# Shaping a minibinder against a RelE/ParE family toxin

How can a small protein cover exposed hydrophobic side chains while accommodating the charged and polar groups around them? That is the problem posed by this largely helical site on a type II toxin-antitoxin system RelE/ParE family toxin. All structures and binding effects here are computed, not measured.

Target sequence: MVEIEWSPTAENDLNELIDYIAQDSPHYASLFYEQVRKKVENLKQFPKLGRKTPELNNLNIRELNIGNYRLVYRIYEEKIQIIRIIHGSRILNI

Starting binder, 67 residues: QISLIPVPRKLVPVAEELLKEVPDDPEANEAFREFKAATDAGDETAAERRFQNFLKKLAEALERLAQ

The predicted pose of the binder on its target:
């Protein structure tokens, strides 16, 4: 199984999104957190589960949808790095 | 390290708001205190487990109220 690493930027993205969502719905904020956790758990077993990122010509950068958000990650030989969590309407700039 | 996901500090106020739905449930309150203590200690692995346990106890408490 591969190891999961979170970039500092992705950690901040998660914190900001939880805060933003919780202002309207603490229940949805907790559900969103759990959805992210479950998706990351699946990536350990299936690293290529996500699609290639349309903004980049890089075979190792992929993304999954979580509601209206994109979980962007990079595949390495021994690990997966979570890079960003951004709204689906935003353009990825890394 | 076994943690799959960071536990953002903003989850503590989320859990506090959810706890207001079951204010007199001793198990949900204990689970919240344990979650907050793990978060305050910076123990990411424990915080992740304690949050899962809090959600379990919250769901059980809500089911008790619905009966």
């Amino acid at each position: 199984m591969v190891e999961i690493e979170w970039s500092p930027t992705a950690e901040n993205d998660l914190n900001e999104l939880i805060d933003y969502i919780a202002q309207d719905s603490p229940h949805y904020a907790s559900l969103f957190y759990e959805q992210v956790r479950k998706k990351v758990e699946n990536l350990k077993q299936f690293p290529k589960l996500g699609r290639k990122t349309p903004e980049l010509n890089n075979l190792n950068i992929r993304e999954l949808n979580i509601g209206n958000y994109r979980l962007v990650y990079r595949i390495y030989e021994e690990k997966i790095q979570i890079i960003r969590i951004i709204h689906g309407s935003r353009i990825l700039n890394i | 390290q076994i943690s799959l996901i960071p536990v953002p500090r903003k989850l503590v106020p989320v859990a506090e708001e959810l706890l207001k739905e079951v204010p007199d449930d001793p198990e949900a309150n204990e689970a919240f205190r344990e979650f907050k203590a793990a978060t305050d200690a910076g123990d990411e692995t424990a915080a992740e487990r304690r949050f899962q346990n809090f959600l379990k106890k919250l769901a059980e408490a809500l089911e008790r109220l619905a009966q």

Each mutant is compared with the parent, the best design so far. A change is carried forward only where stated.

## The N-terminal loop and helix 1

Binder loop residue P8 rests against target L14, N15 and Y33. What does P8W do?

Result: Predicted binding is greatly reduced. No reliable bound arrangement emerges, suggesting that tryptophan is too large for the space proline fills.

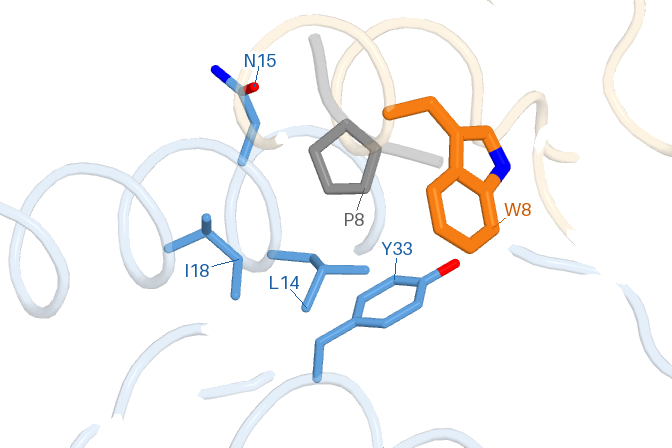
P8W overlaid on the parent's pose near target L14, N15, I18 and Y33, with the old side chain gray, the new orange and target residues blue. The close-ups each come from a single predicted structure, whose polar contacts are dashed; the text goes by what most predictions agree on, which may be fewer bonds.

In binder helix 1, L11 contacts target I18 and Y33. How does L11M fare?

Result: Predicted binding is essentially unchanged. Methionine reaches the same partners, probably because it is similarly sized and also hydrophobic.

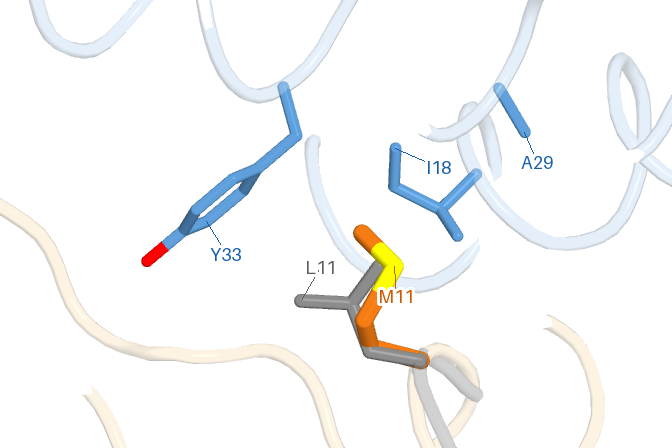
L11M with target I18, A29 and Y33.

Binder P6 lies against target W6, E11 and L14, and its backbone hydrogen-bonds to Y33. What follows from P6Q?

Result: The calculation strongly disfavors it. Glutamine retains only W6, and binder L4 and I5 also lose interactions. Proline's rigid ring may hold this loop in shape.

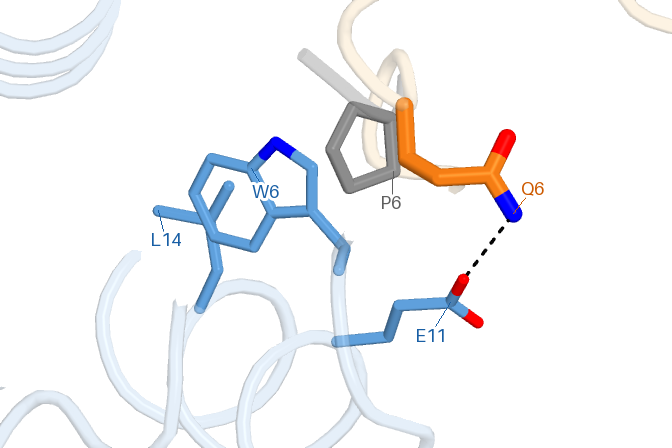
P6Q with target W6, E11 and L14.

Farther along helix 1, binder E17 touches target P26. What happens when E17R reverses its charge?

Result: Computed binding goes up, and this mutant becomes the parent. Arginine keeps the P26 contact and hydrogen-bonds to the backbone of target A22. Either that bond or the altered charge could be responsible.

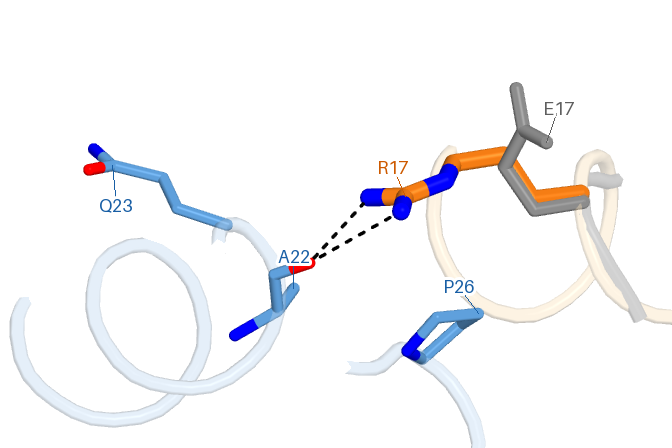
E17R with target A22, Q23 and P26.

What if P6Y puts an aromatic ring where the binder's proline meets target W6, E11, L14 and Y33?

Result: The predicted effect is strongly negative. Tyrosine keeps proline's packing partners and hydrogen-bonds to target N15, but the binder shifts and its I5 loses target W6 and L14. Loop shape seems to outweigh an added bond.

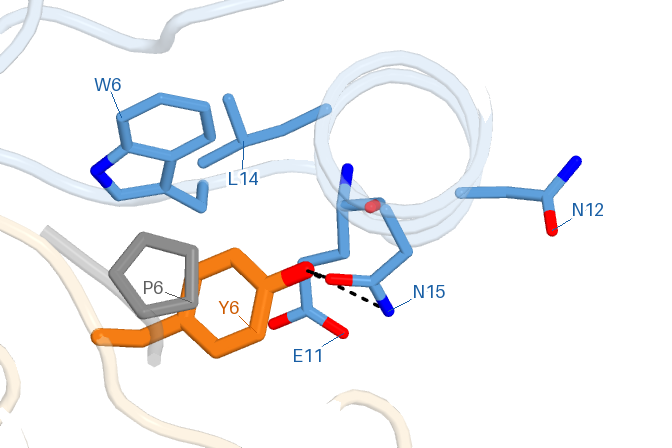
P6Y with target W6, E11, N12, L14 and N15.

Binder L18, in helix 1, sits against target P26 and H27. What is the effect of L18H?

Result: Computed binding drops sharply, and the binder cannot be placed with confidence. The more polar histidine is probably a poor substitute for leucine's hydrophobic surface.

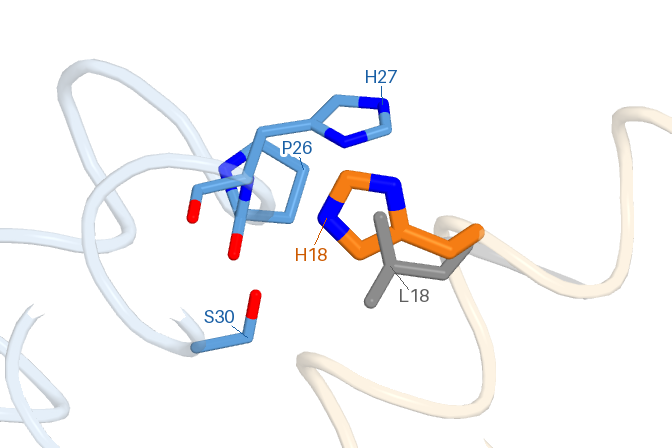
L18H overlaid on the parent's pose, with target P26, H27 and S30.

Binder R17 touches target P26 and bonds to the A22 backbone. How does R17Q compare?

Result: The predicted effect is about neutral, so R17 stays. Glutamine keeps P26 but lacks the hydrogen bond. The earlier gain may therefore come from removing glutamate's negative charge, perhaps easing repulsion from target D19.

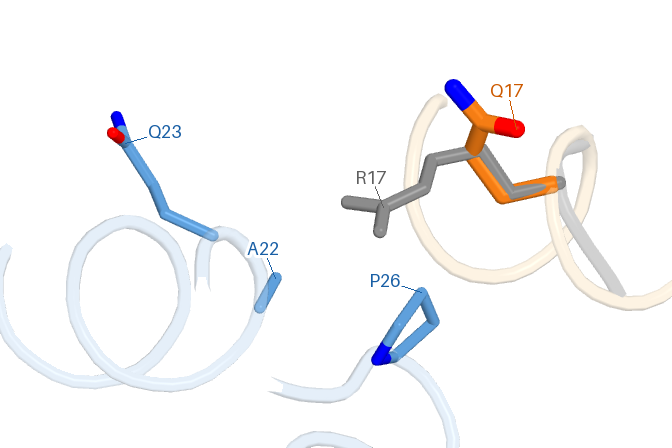
R17Q with target A22, Q23 and P26.

In the current parent, binder L11 leans on target Y33. What does L11W do?

Result: Predicted binding is much reduced. Tryptophan reaches target L14, I18 and Y33, but binder P8 loses L14 and Y33, and P6 loses its backbone bond to Y33. Unlike methionine, the large ring appears to crowd out the loop.

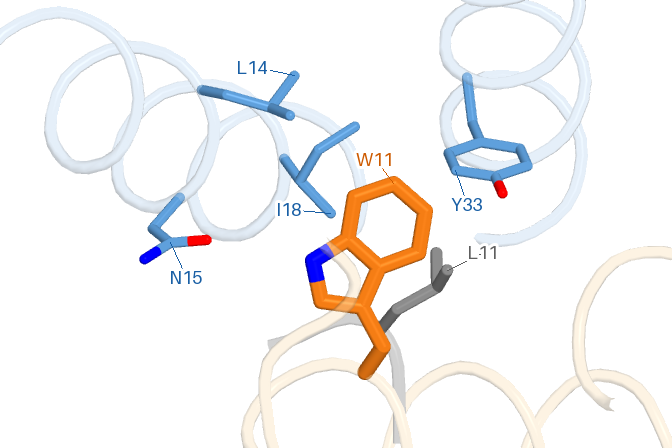
L11W with target L14, N15, I18 and Y33.

## Around target Y33 and R37

Binder E48, in helix 3, only grazes target Y33 and R37. What comes of E48F?

Result: Computed binding goes down. Phenylalanine packs against both, but the binder moves: its P8 leaves target L14 and Y33, and its K10 loses a backbone bond to N15. The new packing apparently fails to repay those losses.

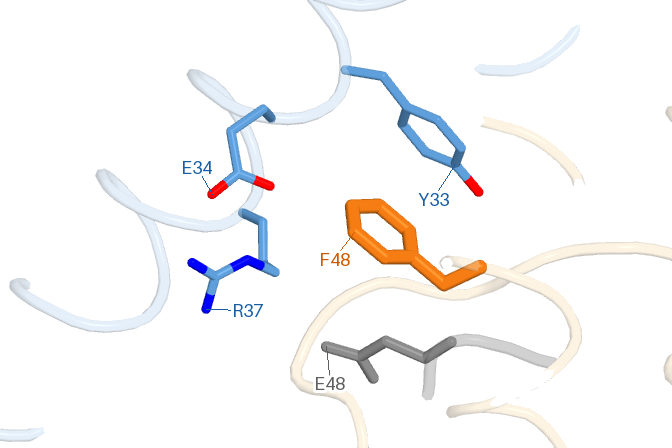
E48F with target Y33, E34 and R37.

Binder loop residue V7 makes only glancing contact with target Y33. How does V7F fare?

Result: It is disfavored by the calculation. The ring settles against Y33, while binder P6 loses its backbone bond to that residue and P8 loses target N15. The added bulk may distort the loop.

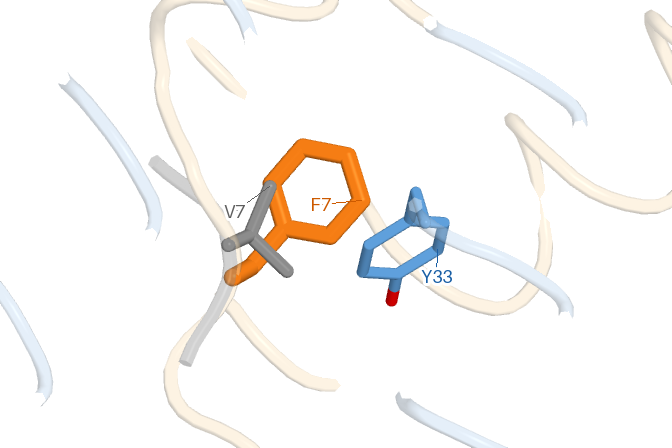
V7F with target Y33.

E48D shortens the binder glutamate that brushes target Y33 and R37. What is the effect?

Result: Predicted binding is improved, and this mutant, which also carries E17R, becomes the parent. Aspartate hydrogen-bonds to Y33 and forms a salt bridge with R37. The shorter side chain probably positions its carboxylate better, enough to offset binder P6 losing target L14 and Y33.

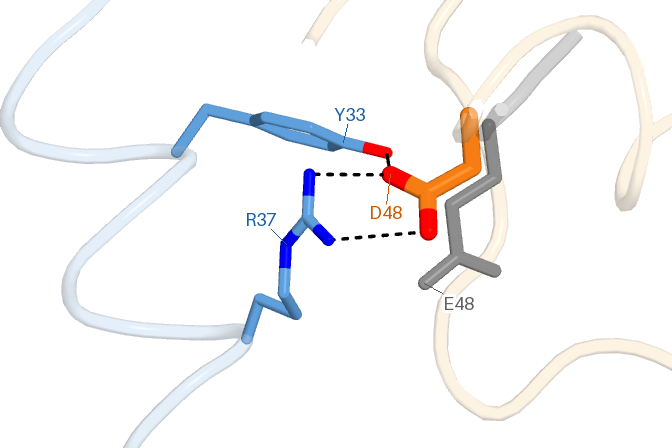
E48D with target Y33 and R37.

## The ends of helix 1

What happens when L18E replaces the binder leucine beside target P26 and H27 with an acid?

Result: The predicted effect is large and negative. Glutamate keeps P26 and hydrogen-bonds to target S30, but loses H27. Together with L18H, this suggests a need for nonpolar packing here.

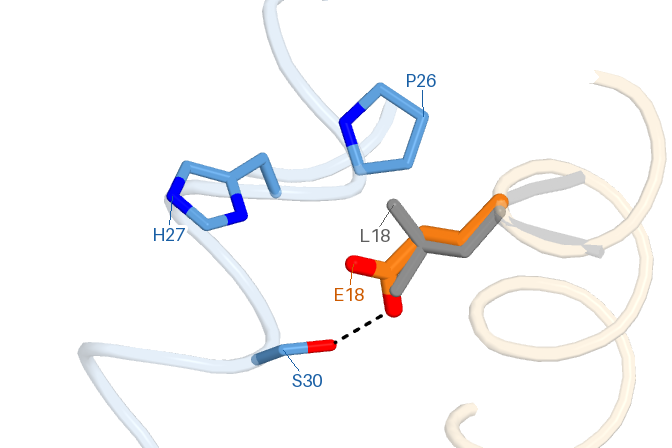
L18E with target P26, H27 and S30.

Binder K10 lies along target N15 and D19, with its backbone bonded to N15. What does K10T do?

Result: Computed binding falls steeply. Threonine hydrogen-bonds to N15, but lysine's packing is gone and the binder shifts, pulling its I5 and P8 off target L14. Lysine's length and positive charge near D19 may both matter.

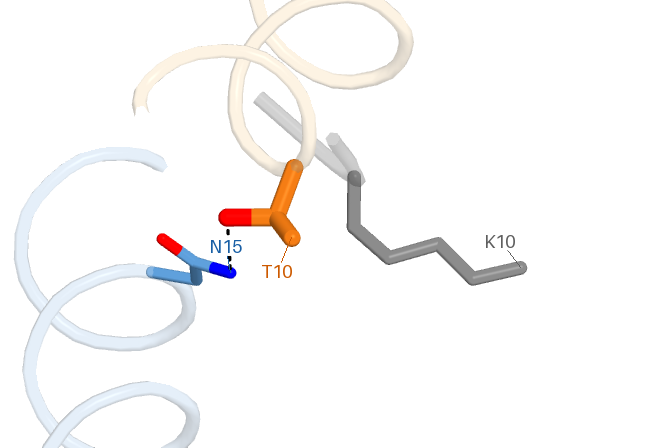
K10T with target N15, the parent overlaid on the mutant's pose.

## The loop near target W6 and E11

Binder V7 scarcely reaches target Y33. How does the longer, flexible side chain of V7M compare?

Result: It is heavily disfavored by the calculation. Methionine contacts target E11 in a shifted complex, where binder I5 loses target W6 and P8 loses L14. As with phenylalanine, a larger residue seems to unsettle the loop.

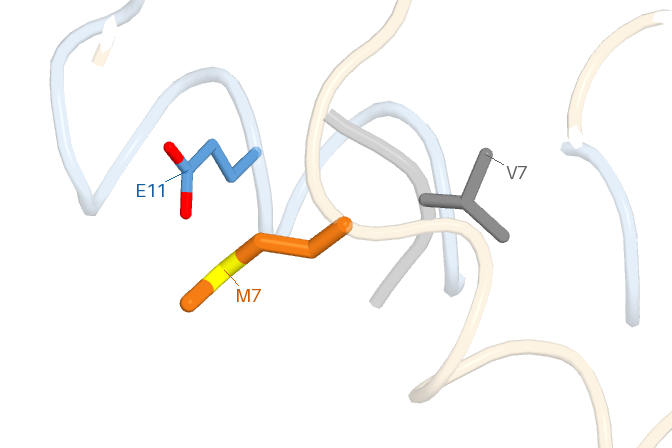
V7M with target E11, the parent overlaid on the mutant's pose.

Binder P6 now touches target W6 and E11. What if P6K introduces a positive charge there?

Result: Predicted binding is greatly reduced, with no dependable model of the complex. Amide, aromatic and basic replacements all fare badly, which points to proline's backbone constraint as the likely requirement.

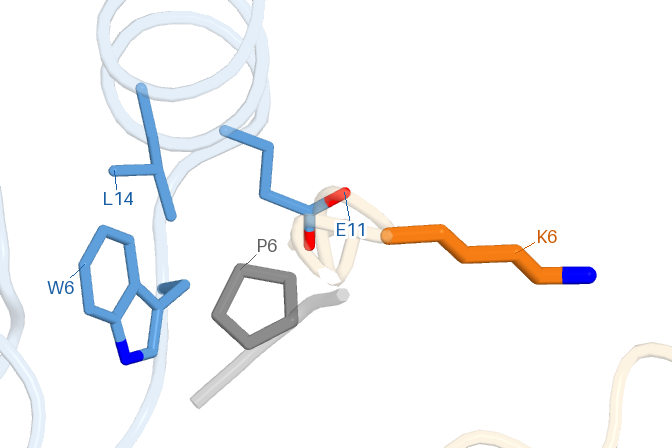
P6K overlaid on the parent's pose, with target W6, E11 and L14.

Binder loop residue S3 has no persistent contact with the target. What follows from S3R?

Result: Predicted binding is about unchanged, so S3 stays. Arginine forms a salt bridge with target E11, and binder L4 and Q52 gain interactions. The contacts do not explain the lack of benefit.

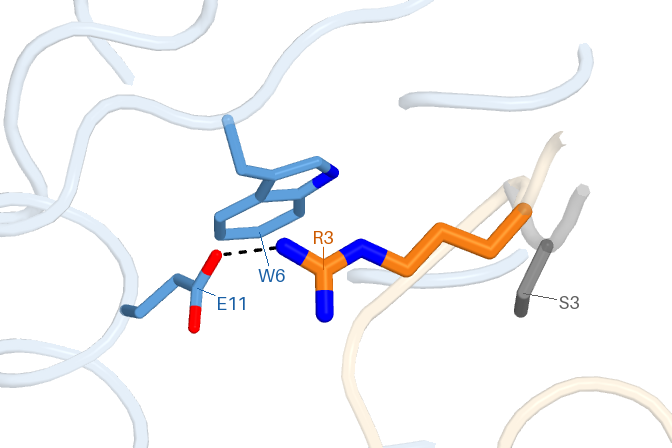
S3R with target W6 and E11.

## The whole interface

The best design carries E17R and E48D. The calculation favors it over the start and models its interface with confidence.

Final sequence: QISLIPVPRKLVPVAERLLKEVPDDPEANEAFREFKAATDAGDETAADRRFQNFLKKLAEALERLAQ

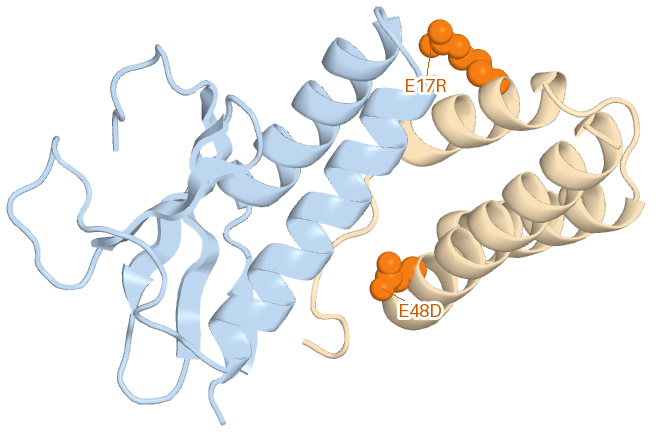
The final complex, with the target pale blue, the binder pale orange and the E17R and E48D side chains as orange spheres.

The predictions favor a closely fitting binder loop over target W6, L14 and Y33, with prolines at 6 and 8 and a compact valine at 7. Binder L4 and I5 add hydrophobic packing, and F51, Q52 and L55 contact the target from helix 3, though these positions are untested.

In binder helix 1, the predictions favor lysine at 10 beside target N15 and D19, leucine or methionine at 11, arginine or glutamine over glutamate at 17, and leucine at 18 against target P26 and H27. In helix 3, they favor a short acid at 48 that engages target Y33 and R37.

They disfavor replacing P6, adding large side chains at binder positions 7, 8, 11 or 48, and placing polar groups at 18. A new contact tends to bring no predicted gain when it displaces the loop.